Changes to a minibinder for an LXG domain-containing protein

The target is an LXG domain-containing protein from Paenibacillus ferrarius.

Target sequence: MVANLSSFPNQIDAFTLKTEIQASDVPLIQRFQELKLKSSRIPSEETELANLTNQLRSKLIAADEWNKFQDALVNMEQFLTTNITGYVATKQNEINATKDAALTLIEQKKNNIIAYMDGTTAGAIRNDMGDLTTLTTTDKTSLVNAIKEVKANIEILYWMGV

Starting binder sequence: GSKNMSEAEIEEAIRRIIREALDEFLKEGNEAIDEYERQLAALLGDDDSVEKYKEARNEFLRKAFKLLRKKMAKVAKGIAALI

Co-folded model of the target and the binder:
């Protein structure tokens, strides 16, 4: 008998339901095995084997059923490979986009904080230094140079003995 | 790492995970059906053998479903690791 292979995913596969093996089945199973193990069978024996195969389909596991099940698993591999790749790629892209957006936001907030601190710190330093244009020293643009000038002038006065 | 994969790399990873799990299942499943058939053949001539036939079929079915569950779990874990 030609085995029916899996139709998945075009159709849901059908398999024979199994029933409990009973003592009354044993003579049929024994005859079935006897015929199966023969190296050659006459036409009446081929017919008998086919009939026993059908009779015992709910009792034994047939190789054609197992082949159909294995073929269904191969078909599921092809189906899963084809149909899940896009989903995985989409989810990876969504996760990476969310990560990149979060990192961008973090960097932006960092830069805003630095700019705020720099502006406030620069303003505080200018207030502490005072208005340099009111200095009466020759150089009004450098406090260090202004102090050096004052020190030099004080040293001149000391040497003059005043 | 694995989360910067192209779609082609993802497809290949999924194909490999599934292929390895199914190849192992198909090999072990073929061994299981061969053992089942050997057990049936060994019972030829044993007229008082109904429980032996029941056990042979039940042993095959238990092994087949255990193998399937193991392989499905392996595939699920492998695909989850890609996400």
């Amino acid at each position: 008998m030609v085995a029916n292979l899996s139709s998945f995913p075009n159709q849901i596969d059908a398999f024979t339901l199994k029933t409990e093996i009973q003592a009354s089945d044993v003579p049929l199973i024994q005859r079935f095995q006897e015929l199966k193990l023969k190296s050659s069978r006459i036409p009446s024996e081929e017919t008998e084997l086919a009939n026993l195969t059908n009779q015992l389909r709910s009792k034994l596991i047939a190789a054609d059923e197992w082949n159909k099940f294995q073929d269904a698993l191969v078909n599921m591999e092809q189906f899963l490979t084809t149909n899940i790749t896009g989903y995985v790629a989409t989810k990876q892209n969504e996760i990476n986009a969310t990560k990149d957006a979060a990192l961008t936001l973090i960097e932006q907030k960092k830069n805003n904080i630095i700019a705020y601190m720099d502006g406030t710190t620069a303003g505080a330093i200018r207030n502490d230094m005072g208005d340099l244009t009111t200095l009466t020293t020759t150089d009004k643009t450098s406090l260090v140079n202004a102090i050096k000038e004052v020190k030099a002038n004080i040293e001149i006065l000391y040497w003059m003995g005043v | 790492g694995s989360k910067n994969m192209s779609e082609a790399e993802i497809e290949e990873a999924i194909r490999r995970i599934i292929r390895e799990a199914l190849d192992e299942f198909l090999k072990e499943g073929n061994e299981a059906i061969d053992e089942y058939e050997r057990q049936l053949a060994a019972l030829l001539g044993d007229d008082d053998s109904v429980e032996k036939y029941k056990e042979a079929r039940n042993e095959f079915l238990r092994k087949a479903f255990k193998l399937l569950r193991k392989k499905m779990a392996k595939v699920a874990k492998g695909i989850a690791a890609l996400i």

All structures and binding effects here are predicted from modelled interfaces, not measured.

K3Q/E11Y/V50N is written below as K3->Q/E11->Y/V50->N, and this change is a large predicted loss for binding relative to the starting design. In the starting binder, the K3 backbone hydrogen-bonds to target N96, E11 rests against target T85, and V50 sits among target I21, Q22, A23 and V26. The variant cannot be placed reliably on the target. A polar asparagine may suit that largely nonpolar patch poorly, but the three changes cannot be separated.

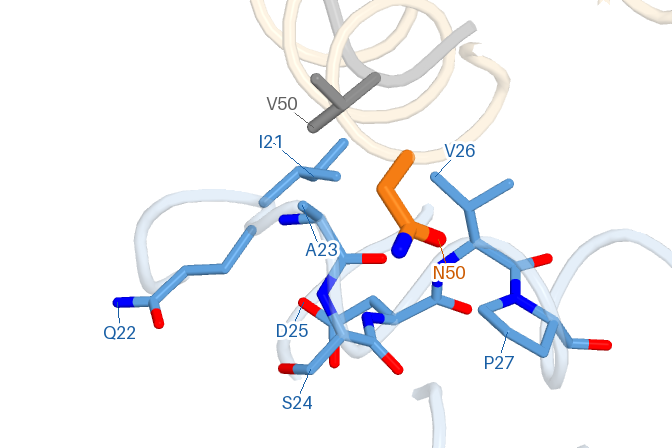
Binder V50->N, overlaid on the earlier pose near target I21, Q22, A23 and V26, with the old side chain gray, the new one orange and target residues blue. Dashes in these pictures mark polar contacts in a single prediction; the discussion ignores those that don't recur across predictions.

The predicted affinity conferred by A41->Q/D47->F/A64->L exceeds that of the starting design. Binder Q41, in the first helix, reaches target L37, which alanine only grazed. Loop residue F47 lies against target P27 and Q30, where aspartate had merely brushed V26, and L64 in the second helix keeps the contact with target W66. Binder I14 also picks up target T81. The larger side chains may cover more surface, though none can take the credit alone. All three are carried forward.

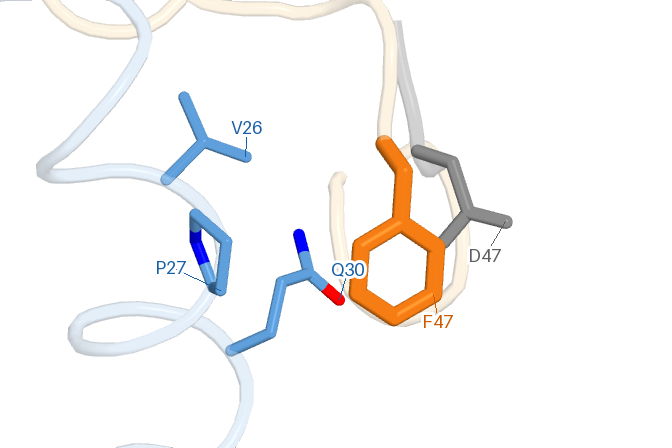
Binder D47->F beside target V26, P27 and Q30.

Introduced into the best design so far, E7->P/I18->K/L22->I produces a large loss in predicted binding. Binder E7 hardly meets the target, but I18 contacts target E77 and L80, and L22 contacts target L73, V74 and E77. No dependable binding position emerges for the variant. Proline could disturb the first helix, lysine brings a charge toward target L80, and isoleucine branches closer to the backbone than leucine; any of these could contribute.

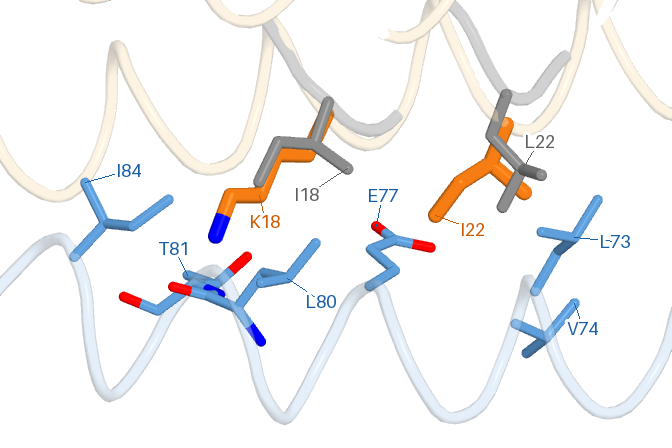
Binder I18->K/L22->I, overlaid on the earlier pose near target L73, V74, E77 and L80.

As a variant of the best design so far, R57->Q is predicted to be a weaker binder. From the second helix, R57 hydrogen-bonds to the backbone of target T19 and K59 and lies against target I21, K59 and I61. Glutamine keeps the K59 hydrogen bond and the I61 contact but loses T19 and I21. It is probably too short to bridge these two target loops.

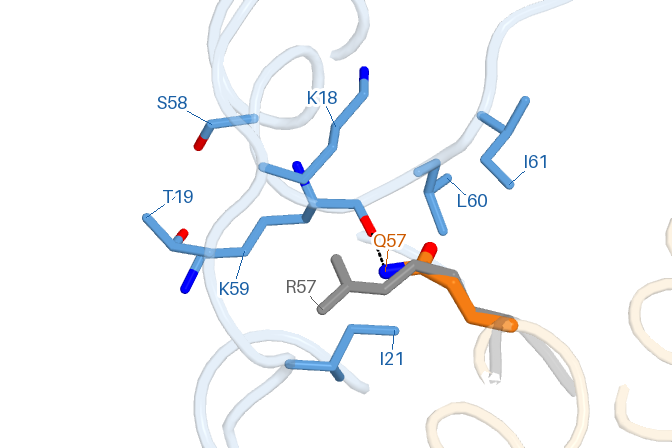
Binder R57->Q among target T19, I21, K59 and I61.

I14->V/S49->V/R57->M is a large loss for modelled binding. Binder I14 normally meets target T81, I84 and T85, while S49 only skims target V26 and Q30. The variant's placement is uncertain. Methionine cannot donate arginine's side-chain hydrogen bonds, which fits the glutamine result, but the shorter side chain at binder position 14 or the change at 49 may also matter.

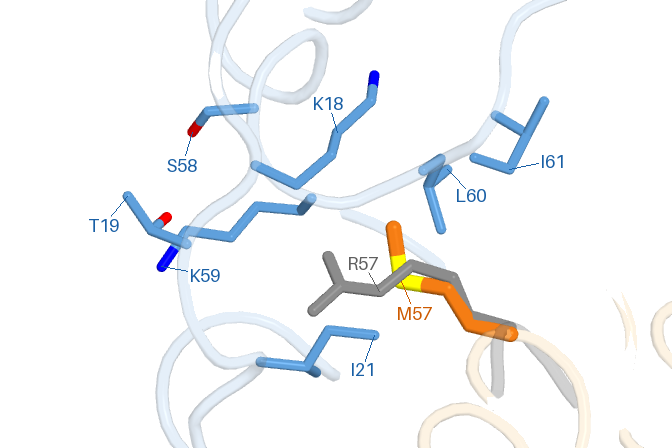
Binder R57->M, overlaid on the earlier pose near target T19, I21, K59 and I61.

The predicted affinity conferred by Y36->F trails that of the best design so far by a wide margin. Binder Y36, in the first helix, leans on target I61 and hydrogen-bonds to its backbone. With phenylalanine, the model finds no convincing arrangement of the complex. Only the hydroxyl has been removed, so its hydrogen bond is likely an important anchor.

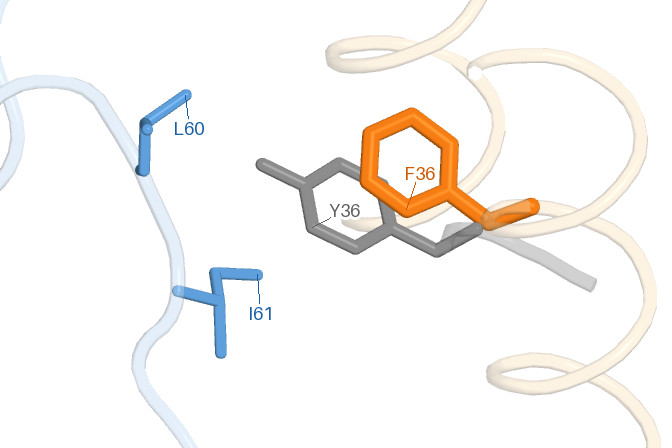
Binder Y36->F beside target L60 and I61.

Introduced into the best design so far, I10->L produces essentially no net change in predicted binding. Near the start of the binder's first helix, both side chains touch target T85, V88 and A89. This patch seems indifferent to their branching, and I10 stays.

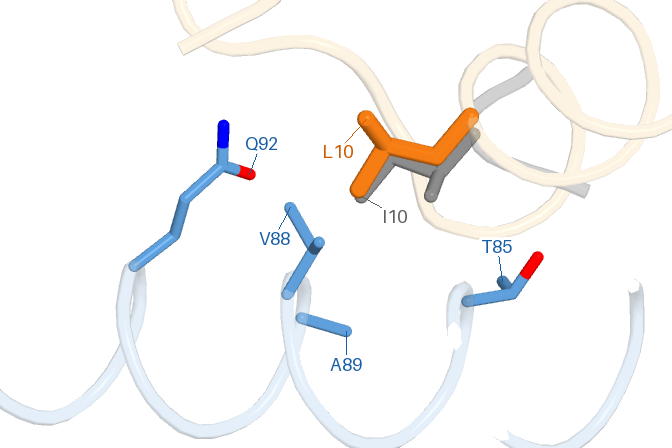
Binder I10->L beside target T85, V88, A89 and Q92.

As a variant of the best design so far, F25->M/V50->H/K54->R is expected to be a far weaker binder. Binder F25 fits against target W66, F69 and L73, V50 occupies the patch around target I21 and V26, and K54 touches I21 and forms a salt bridge with target E20. The variant has no trustworthy position on the target. Arginine keeps the charge, so the lost aromatic ring or the bulkier, more polar histidine are plausible causes, though neither is isolated.

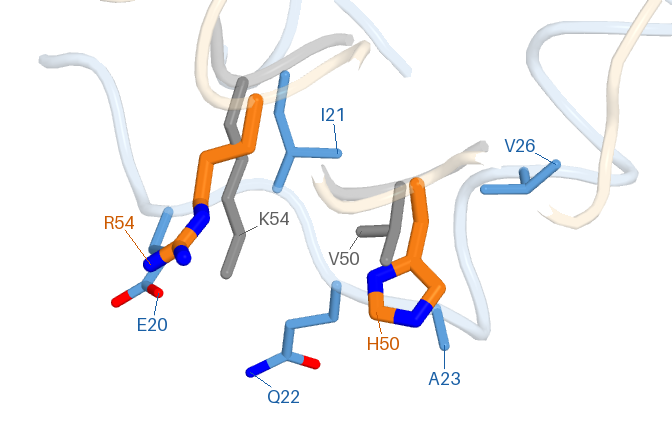
Binder V50->H/K54->R, overlaid on the earlier pose near target E20, I21, A23 and V26.

K3->S/K54->I/R57->H is a large predicted loss for binding. Binder K3 by now only grazes target Q92, whereas K54 and R57 hold the target loop from T19 to I21. The new contacts cannot be modelled reliably. Isoleucine cannot form the salt bridge to target E20, and histidine lacks arginine's reach, so the two may together loosen the hold on this loop.

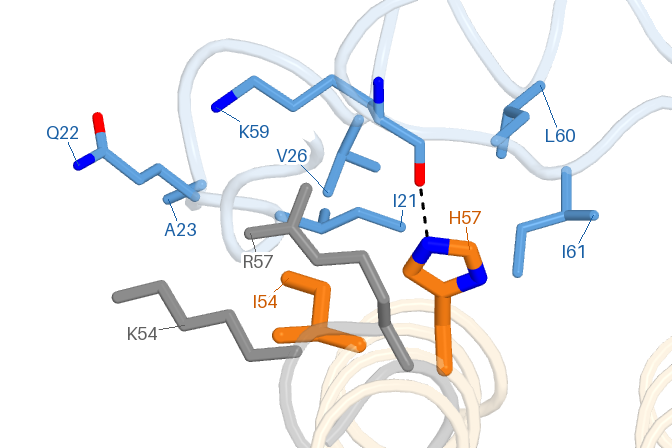
Binder R57->H/K54->I near target I21, K59, L60 and I61.

The predicted affinity conferred by I33->Y exceeds that of the best design so far. In the binder's first helix, isoleucine contacts target I61 and W66. Tyrosine keeps both, extends to target A62 and A63, and hydrogen-bonds to the backbone of I61 and A63. Binder L61 also comes into contact with target I61. The site appears to suit a ring that covers nonpolar surface while its hydroxyl engages the backbone. Y33 is carried forward.

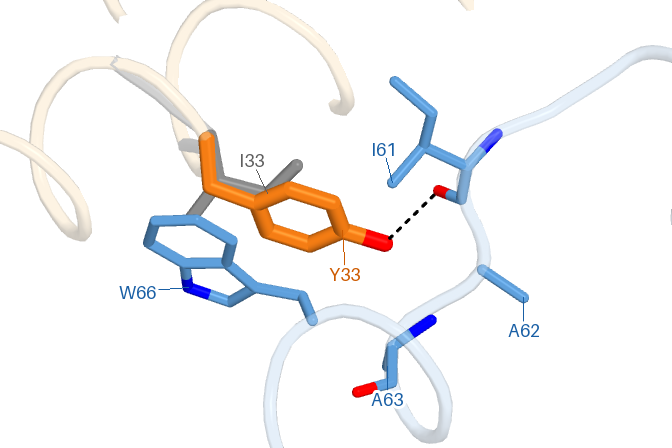
Binder I33->Y among target I61, A62, A63 and W66.

Introduced into the best design so far, now carrying Y33, L44->I leaves predicted binding about the same. In the loop between the binder's helices, leucine touches target Q30 and E34, while isoleucine touches Q33 and E34. Trading one glutamine neighbour for another seems an even exchange, and L44 stays.

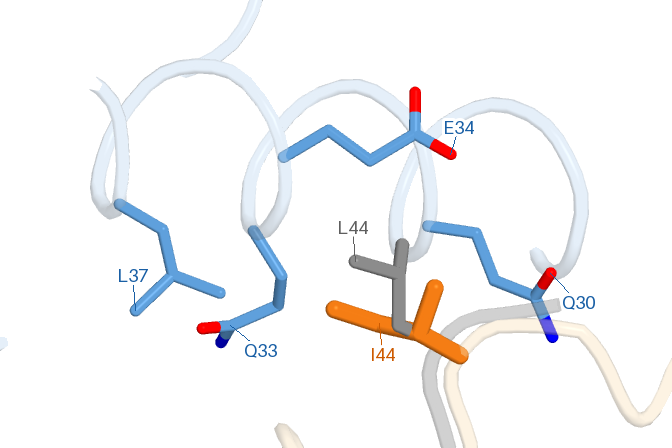
Binder L44->I beside target Q30, Q33 and E34.

As a variant of the best design so far, S2->D/E11->L/L64->Y is predicted to bind far more weakly. Binder position 2 loses its faint contact with target N96. L11 adds target I84 and V88 to the T85 contact made by glutamate, and Y64 adds target F69 to W66. Meanwhile, binder I10 loses target T85, V88 and A89. The new side chains may shift the binder's seating, but the contacts do not clearly explain so large a loss.

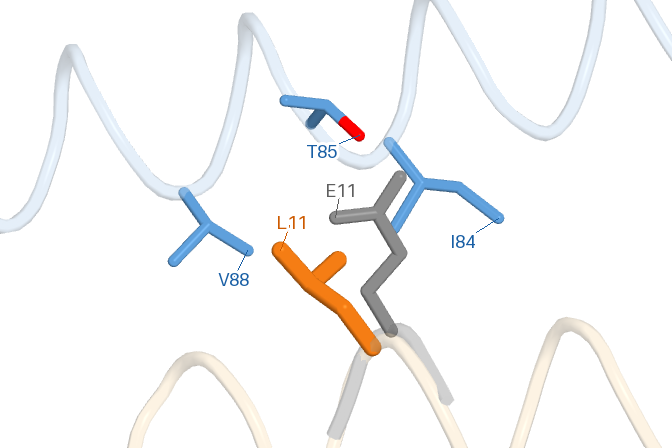
Binder E11->L near target I84, T85 and V88, with the old binder overlaid on the new pose.

I10->K is roughly binding-neutral in the prediction. Lysine keeps target V88 but gives up T85 and A89. Binder I14 loses target T81 and T85, and I18 loses target L80. In exchange, binder E11 reaches target V88 and hydrogen-bonds to the backbone of G86, while R15 hydrogen-bonds to that of target T81. The new bonds may offset the lost packing. I10 is retained.

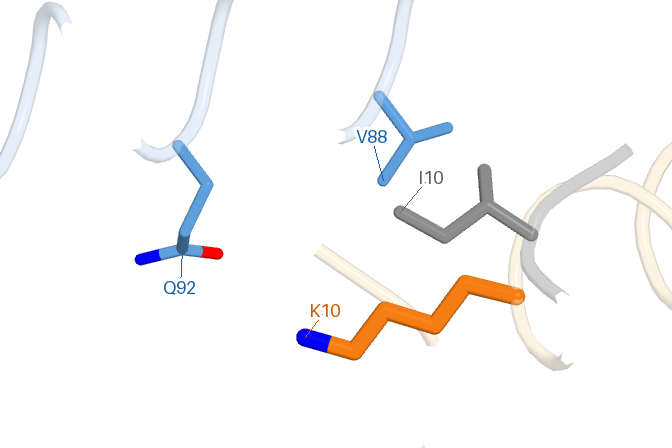
Binder I10->K near target V88 and Q92, with the old binder overlaid on the new pose.

The predicted affinity conferred by F47->D about equals that of the best design so far. In the current complex, binder F47 only skims target V26, as does the restored aspartate. The ring therefore seems dispensable here, which hints that the earlier gain owed more to binder Q41 or L64. F47 stays.

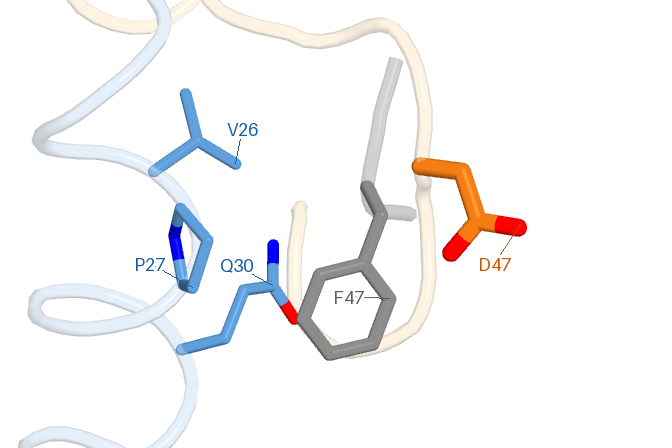
Binder F47->D beside target V26, P27 and Q30.

Introduced into the best design so far, V50->L produces no appreciable change in predicted binding. Leucine meets the same target residues as valine, I21, Q22, A23 and V26, although binder Y53 loses its contact with I21. The patch apparently accepts a slightly larger nonpolar side chain without benefit, and V50 stays.

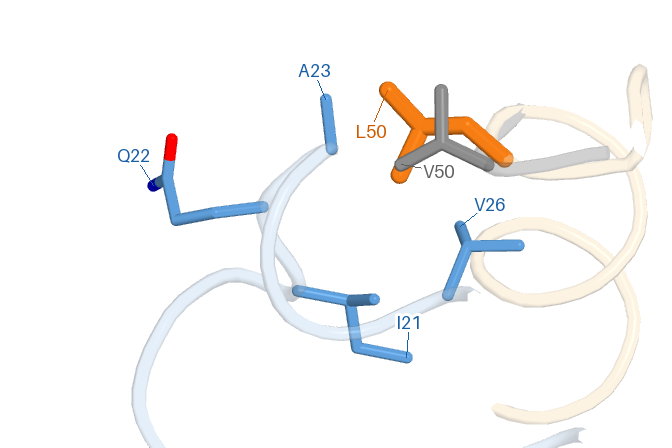
Binder V50->L among target I21, Q22, A23 and V26.

As a variant of the best design so far, L40->V is predicted to be about equally effective. Binder L40, late in the first helix, scarcely reaches target Q33 and L60, while V40 hydrogen-bonds to Q33 through its backbone. Binder Y53 also gains a hydrogen bond to Q33, and R57 one to the backbone of target S58, but L44 loses target E34. The added bonds bring no evident advantage, and L40 stays.

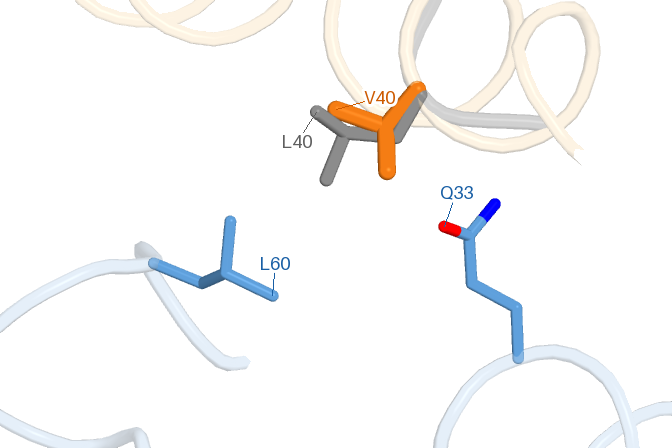
Binder L40->V beside target Q33 and L60.

The best design overall carries I33->Y/A41->Q/D47->F/A64->L. It has a confidently modelled interface and is predicted to bind far better than the starting design.

Final binder sequence: GSKNMSEAEIEEAIRRIIREALDEFLKEGNEAYDEYERQLQALLGDFDSVEKYKEARNEFLRKLFKLLRKKMAKVAKGIAALI

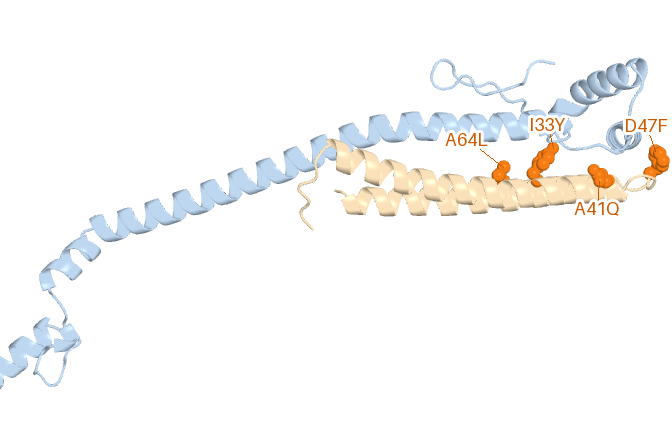
The whole final complex, with the target pale blue, the binder pale orange and side chains that differ from the start as orange spheres.

The predictions favor a binder that covers the target's I61 to W66 region while hydrogen-bonding to its loop backbone. The clearest evidence is for tyrosine at binder positions 33 and 36, and for arginine at 57, long enough to bridge target T19 and K59. Removing the hydroxyl at 36 or shortening the side chain at 57 is best avoided.

Around that core, the models support nonpolar residues at binder positions 14, 18, 22 and 25 along the target helix from F69 to I84, binder F60 and L64 against target W66, valine or leucine at binder position 50, and binder K54 paired with target E20. The evidence for these is less direct, resting mostly on contacts and combined changes, which also caution against polar residues at 18 and 50 and proline in the first helix. Binder positions 10, 40, 44 and 47 tolerate the alternatives tried, and extra contacts alone do not ensure stronger predicted binding.